A minibinder for a TfoX N-terminal domain, one replacement at a time

The target was a TfoX N-terminal domain-containing protein from Alphaproteobacteria.

Target sequence: MAPSASYLDYIKDLFSPFGEITVRKMFGGAGVYCDGAIFAICGDDDVWFKVDDVSRPEFEEAGLHPFEVEMNGKTGTMSYYNAPEDIFDDNDALRHWTGLALAASARAKKPAKKTKKKANKAKA

Starting binder sequence: MRVQDPADILFILAVAVSSDDPEDIDPSILDEAIESLRKNMDRFSPERRRIAMFALRRIERRRQ

Predicted complex (target, then binder):
């Protein structure tokens, strides 16, 4: 279901503490960006957080599932997991799960980030 | 999600364009979305066709 303008405004406000948040409509959904990097997608009443190999175990252990796609008899996933409902009314949950998504987004945006993340430790 | 109409295809492609991470979408799903888009282009409005073609060019450039 396509998100309403009011829901997208709510999403932008919800995530505003984490950085410069923009929301871009994507036909039947929307992308949520922090400082120019996508970290979540949403529909009319949900949020799906970007997940990578580092964060996936925690999402899986919490019983969360990736966005599944079926097309012409083929099935697969997008690496975006359903957010726990707690993010909408519990600031600690919001901070925790959003932090995981932002970290995954940061790791993906710059392939050399693994090197920079460890460079401070190695050079100090 | 079961893909049944052109908007679903465009959503998948929009996610692909928005991400620098090739692991965001299973490659077989992305390939199928591209093929389905080409076969269903005549079902899109002129505006949606322009957006779809832009997305295709960006995705194909990234994959090469």
């Amino acid at each position: 279901m396509a998100p309403s303008a009011s829901y997208l405004d709510y999403i932008k406000d919800l995530f505003s503490p984490f950085g410069e948040i923009t929301v871009r409509k994507m036909f039947g959904g929307a992308g949520v960006y922090c400082d120019g990097a996508i970290f979540a997608i949403c529909g009319d009443d949900d949020v799906w957080f970007k997940v990578d190999d580092v964060s996936r175990p925690e999402f899986e252990e919490a019983g969360l599932h990736p966005f599944e796609v079926e097309m012409n008899g083929k099935t697969g996933t997008m690496s975006y997991y359903n957010a726990p409902e707690d993010i909408f009314d519990d600031n600690d949950a919001l901070r925790h799960w959003t932090g995981l998504a932002l970290a995954a987004s940061a790791r993906a945006k710059k392939p050399a980030k693994k090197t920079k993340k460890k460079a401070n430790k190695a050079k100090a | 999600m079961r893909v049944q109409d052109p908007a679903d295809i465009l959503f998948i492609l929009a996610v692909a364009v928005s991400s620098d991470d090739p692991e965001d979408i299973d490659p077989s799903i992305l390939d199928e979305a591209i093929e389905s888009l080409r076969k269903n282009m005549d079902r899109f409005s002129p505006e949606r066709r322009r957006i779809a073609m832009f997305a295709l060019r960006r995705i194909e450039r990234r994959r090469q």

All structures here were computed, so every effect on binding is a prediction rather than a measurement.

1. The first step made the replacement F11→A in the binder's first helix, where the phenylalanine lay against target M26 and G29. When it was introduced into the starting design, predicted binding declined sharply. The variant could not be placed on the target with confidence, which suggested that the ring was a hydrophobic anchor for which a methyl group could not substitute. The starting design remained the template, meaning the best design so far, on which the next step was built.

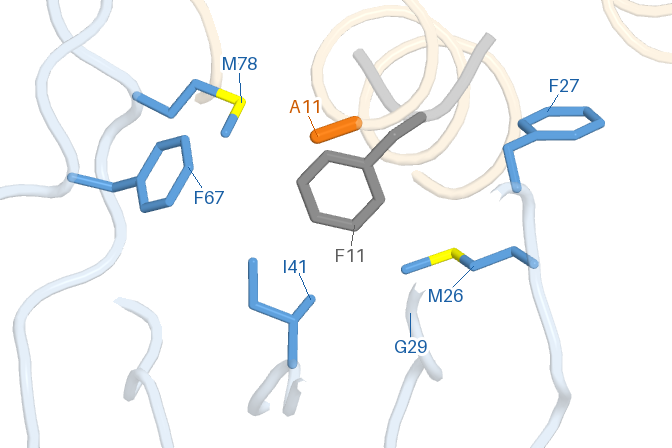
Binder F11→A, with the old side chain gray, the new one orange, and target M26, F27, G29, I41, F67 and M78 blue. These views use one predicted model apiece and draw its polar contacts as dashes; the text goes by what most predictions agree on, which may be fewer bonds.

2. Further along that helix, A14→M replaced an alanine that touched target M26. Introducing it gave no real shift in predicted binding, and the template was kept. The methionine reached target F27 as well as M26. There appeared to be room for a longer side chain, though the cost of ordering it may have offset the added contact.

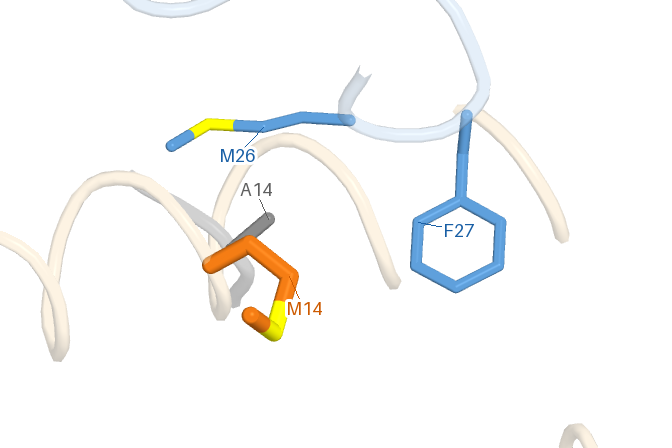
Binder A14→M beside target M26 and F27.

3. In the binder's N-terminal loop, R2→Y replaced an arginine that formed a salt bridge with target E70. Grafting it onto the template loosened the modelled grip, so arginine stayed. The tyrosine rested on target N72 instead, and binder M1 lost both its contact with target F67 and its backbone hydrogen bonds to E68 and E70. The charge pair had probably helped hold this end of the chain in place.

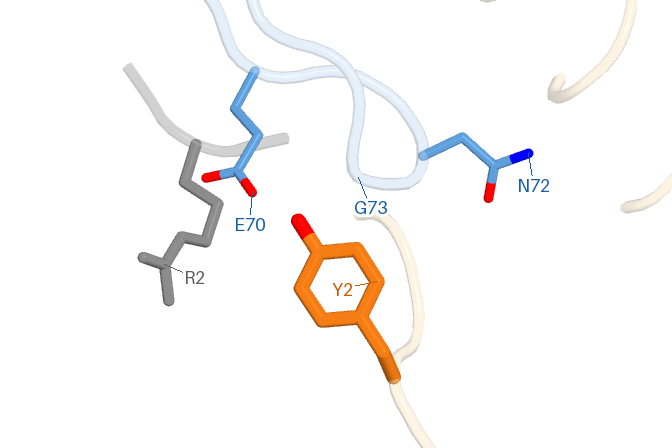
Binder R2→Y near target E70, N72 and G73, with the old binder laid onto the new pose.

4. The replacement L10→F changed a first-helix leucine that leaned on target F27. The variant's engagement was predicted to fade, and it was set aside. The new ring still met F27, but binder M1 lost its backbone hydrogen bonds to target E68 and E70. The bulkier, stiffer side chain may have nudged the binder out of its preferred position.

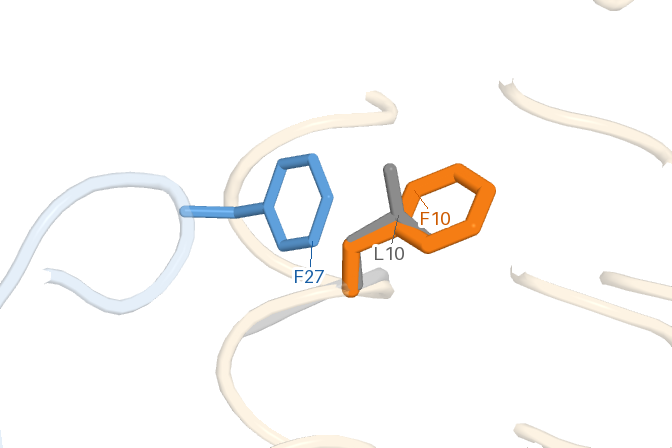
Binder L10→F next to target F27.

5. In the second helix, E32→D shortened a glutamate that touched target M71, hydrogen-bonded to N72 and paired with K74. Once it was made, the computed interaction stayed about as in the template, which was retained. Aspartate gave up target N72 but kept the M71 contact and the K74 salt bridge, so either acid seemed adequate.

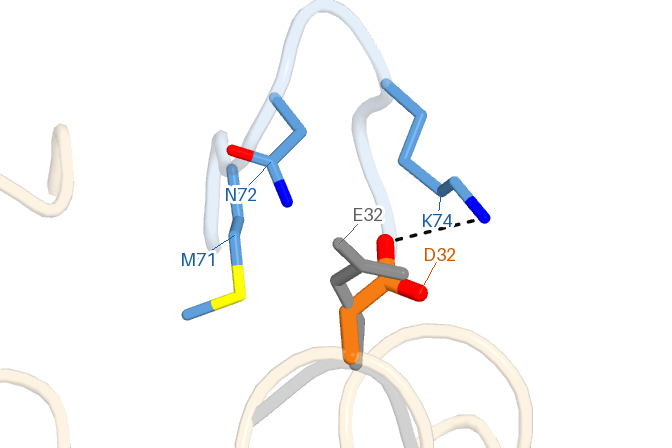
Binder E32→D among target M71, N72 and K74.

6. At the binder's N-terminus, M1→V replaced a methionine that rested on target F67 while its backbone hydrogen-bonded to E68 and E70. When valine was introduced into the template, predicted binding declined, so methionine stayed. Valine kept the same partners, leaving the contacts no explanation to offer. A short, branched side chain may simply have covered the ring less well.

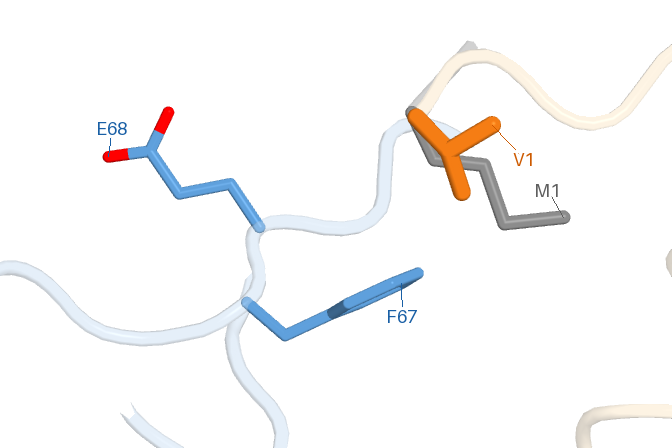
Binder M1→V with target F67 and E68.

7. In the loop between the binder's first two helices, D24→A replaced an aspartate that formed a salt bridge with target K50, hydrogen-bonded to Y80 and shared a backbone hydrogen bond with S79. Introducing it gave an improvement in predicted binding, and the variant became the template. Alanine kept only the backbone bond, while binder E23 gained a hydrogen bond to target S79 and binder S18 lost one to target Y33. The contacts did not readily explain the gain. Perhaps the aspartate fitted awkwardly, or paid more to shed its water than its bonds returned.

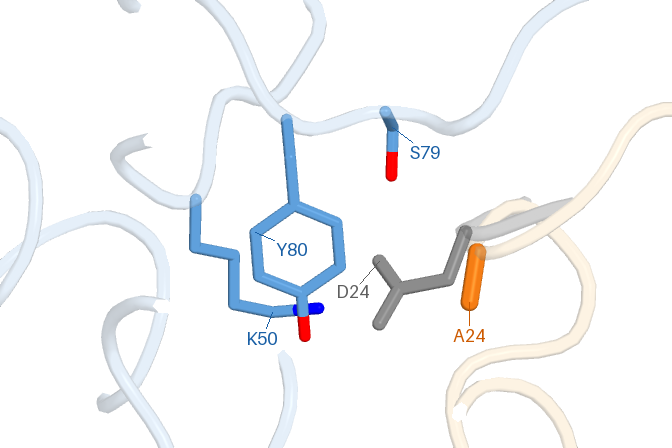
Binder D24→A beside target K50, S79 and Y80.

8. In the same loop, D26→L replaced an aspartate that lay against target G76 and made a backbone hydrogen bond with T77. Grafting it onto the template greatly loosened the predicted grip, and it was dropped. Leucine kept both contacts, but others shifted: binder S18 and S19 gained hydrogen bonds, while D21 lost its salt bridge to target K50 and binder E23 lost its bond to target S79. Aspartate often stabilizes turns and helix starts, so its role may have been to shape the loop.

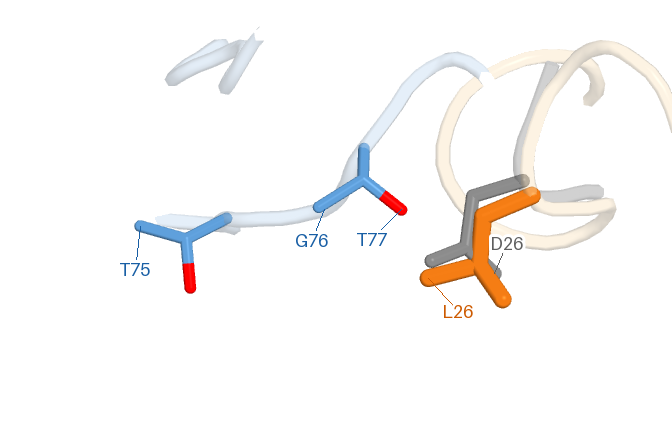
Binder D26→L along target T75, G76 and T77.

9. The replacement M1→N put a polar amide in place of the methionine that touched target F67 and bonded to the backbone of E68 and E70. This variant's modelled engagement faded, and the template stood. Asparagine found no lasting partner, binder R2 lost its salt bridge to target E70, and binder V3 let go of target E70 and M71. Together with the valine result, this suggested that a long hydrophobic side chain best secured the terminus.

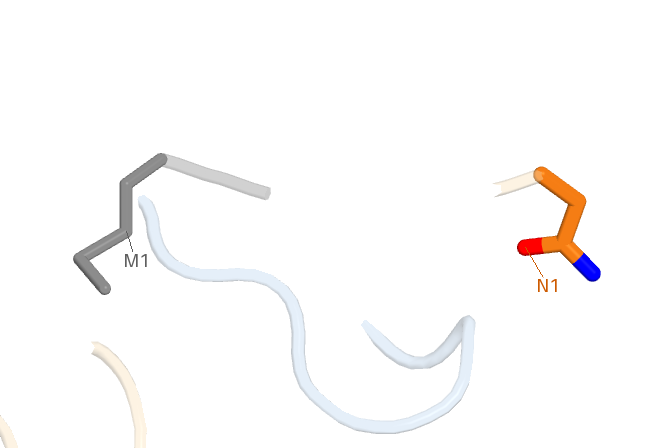
Binder M1→N, with the old binder laid onto the new pose and no target residue near enough to draw.

10. Back in the loop after the first helix, I25→L changed an isoleucine that sat against target M78. Once it was made, the predicted interaction was undermined, so isoleucine stayed. Leucine still touched M78, and some contacts appeared elsewhere, but binder F11, D21 and S36 lost theirs with target M78, A108 and N72, respectively. Moving the side chain's branch point probably altered how the binder was seated.

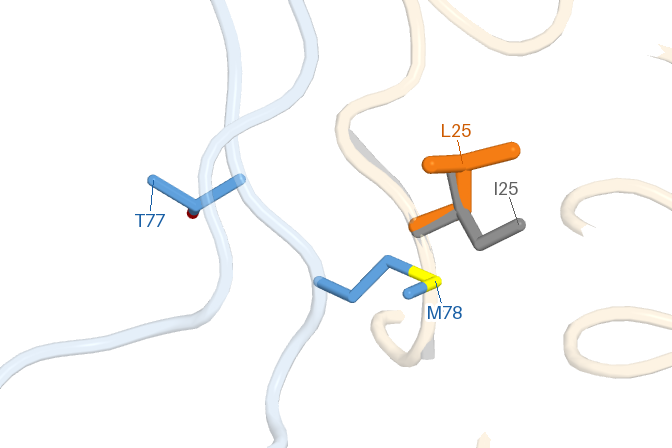
Binder I25→L against target T77 and M78.

11. Just past the first helix, S19→D replaced a serine that only grazed target I38 and K50. When it was introduced into the template, predicted binding improved, and this variant, which also carried A24, became the new template. The aspartate settled against target I38, formed a salt bridge with K50 and hydrogen-bonded to Y80, while binder S18 regained its bond to target Y33. K50 and Y80 had been the partners of binder D24, so position 19 was likely a better place from which to offer them a carboxylate.

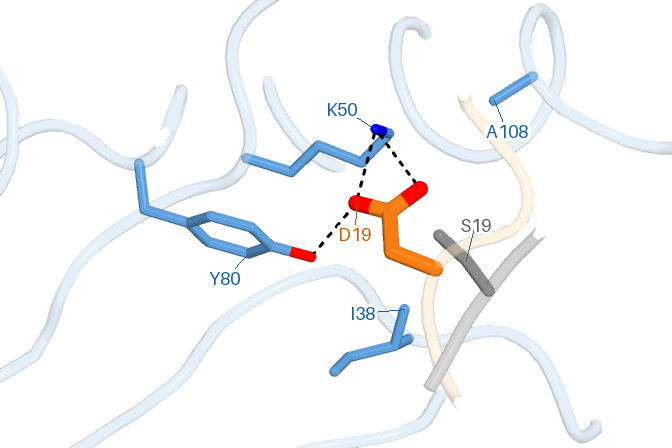
Binder S19→D with target I38, K50, Y80 and A108.

12. This step repeated I25→L, now with D19 present, again changing the isoleucine that touched target M78. Introducing it gave a steep decline in predicted binding, and it was not kept. No reliable bound arrangement emerged, so there were no new contacts to interpret. Leucine had now fared worse in two backgrounds, suggesting that side-chain shape mattered here beyond hydrophobicity alone.

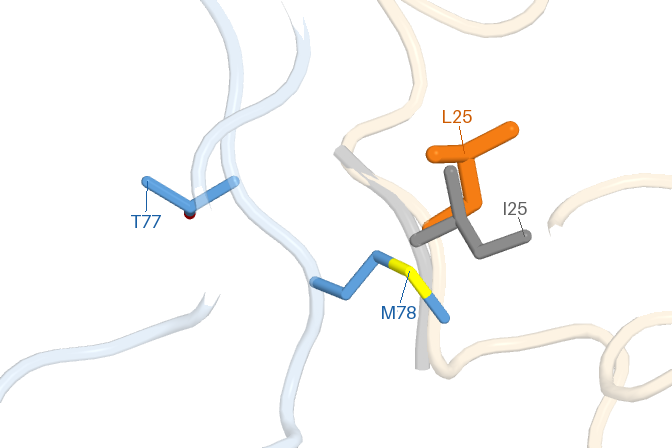
Binder I25→L near target T77 and M78.

13. In the second helix, K39→R replaced a lysine with no persistent target contact. Grafting it onto the template left the computed grip essentially unchanged, and lysine stayed. Arginine merely brushed target N72, as might be expected of a charge-preserving exchange at the edge of an interface.

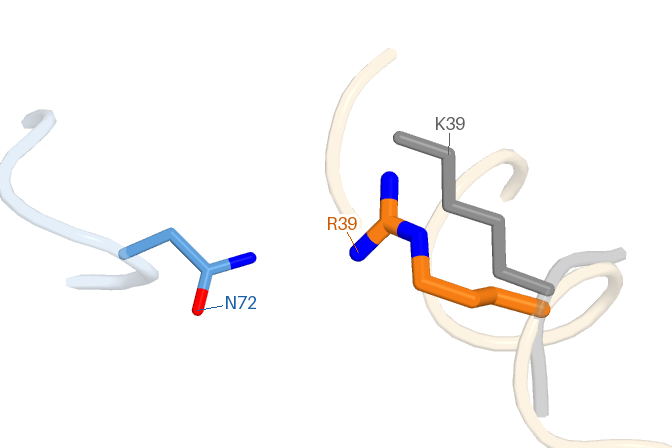
Binder K39→R and target N72.

14. Early in the first helix, A7→N replaced an alanine in glancing contact with target F27. The variant's engagement was predicted to remain steady, and the template was kept. Asparagine lay more fully against F27, which binder A14 now also reached. A polar amide presumably gained little from covering an aromatic ring.

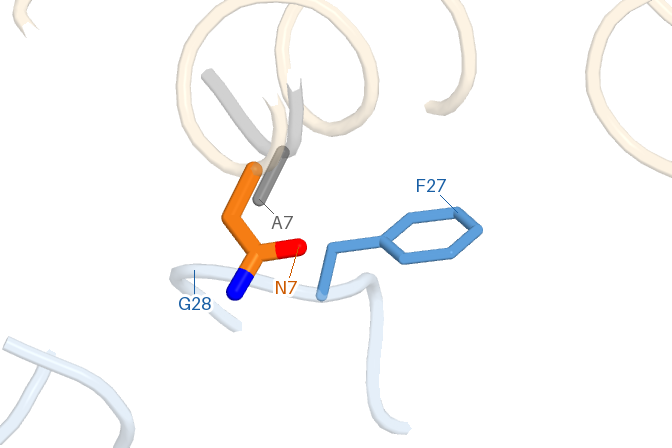
Binder A7→N beside target F27 and G28.

15. In the third helix, F54→E put an acid in place of a phenylalanine that had no regular partner on the target. Once it was made, the modelled interaction was preserved much as in the template, which stayed as it was. Glutamate found no partner either, so the position probably lay outside the binding surface.

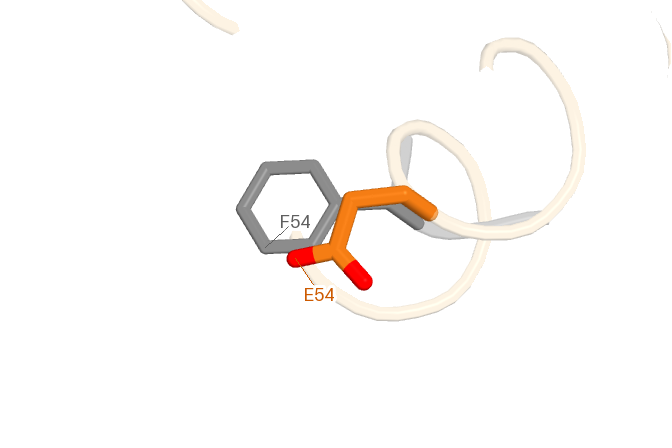
Binder F54→E, with no target residue close enough to show.

16. The replacement D19→Y changed the loop aspartate that touched target I38, paired with K50 and hydrogen-bonded to Y80. When it was introduced into the template, predicted binding fell sharply, so aspartate stayed. The variant had no trustworthy placement on the target. Tyrosine removed the charge, but serine had also been neutral and was accommodated, so the ring's bulk was probably part of the problem.

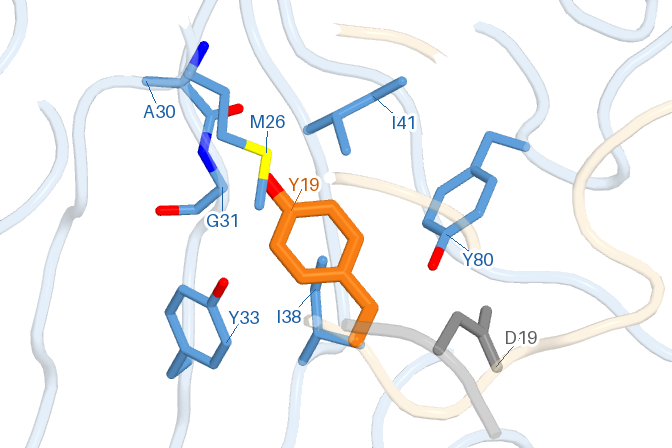
Binder D19→Y laid onto the earlier design's pose, with target residues including Y33, I38, I41 and Y80.

17. In the same loop, A24→F enlarged an alanine whose only contact was a backbone hydrogen bond with target S79. Introducing it gave a large decline in predicted binding, and alanine was retained. Phenylalanine kept that bond and added contact with target M78, so the contacts alone did not account for the loss. Since alanine outperformed both aspartate and phenylalanine, the loop seemed to sit best with a small side chain here.

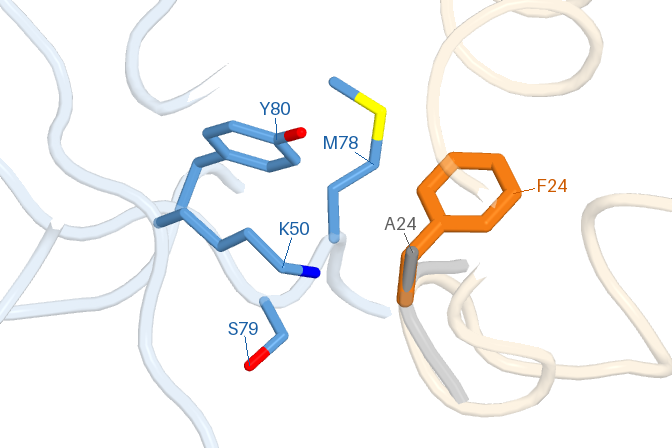
Binder A24→F among target K50, M78, S79 and Y80.

The best design overall came from step 11 and carried D24→A and S19→D. It had a confidently modelled interface and was predicted to bind far better than the starting design.

Final binder sequence: MRVQDPADILFILAVAVSDDDPEAIDPSILDEAIESLRKNMDRFSPERRRIAMFALRRIERRRQ

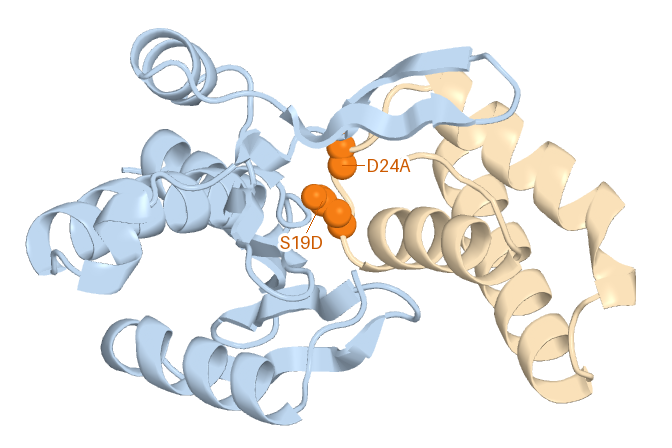
The whole final complex, with the target pale blue, the binder pale orange, and the changed binder side chains D19 and A24 as orange spheres.

Against this target, the predictions favored well-fitted hydrophobic contacts. Binder position 11 called for a large side chain such as phenylalanine against target M26, G29 and F67. Isoleucine suited position 25 against target M78, and leucine suited position 10 against target F27. At the binder's terminus, methionine at 1 and arginine at 2 appeared to support backbone pairing with target E68 and E70.

In the binder's loop after the first helix, the predictions favored aspartate at 19 to meet target K50 and Y80, a small residue at 24, and aspartate at 26, with the last two bonding to the target's backbone. Either acid served at position 32 opposite target K74, and the replacements tried at binder positions 7, 14, 39 and 54 made little difference. The models argued against aromatic rings at binder positions 2, 10, 19 and 24, leucine at 25 or 26, and smaller side chains at 1 or 11, even where a replacement kept the old residue's contacts or added new ones.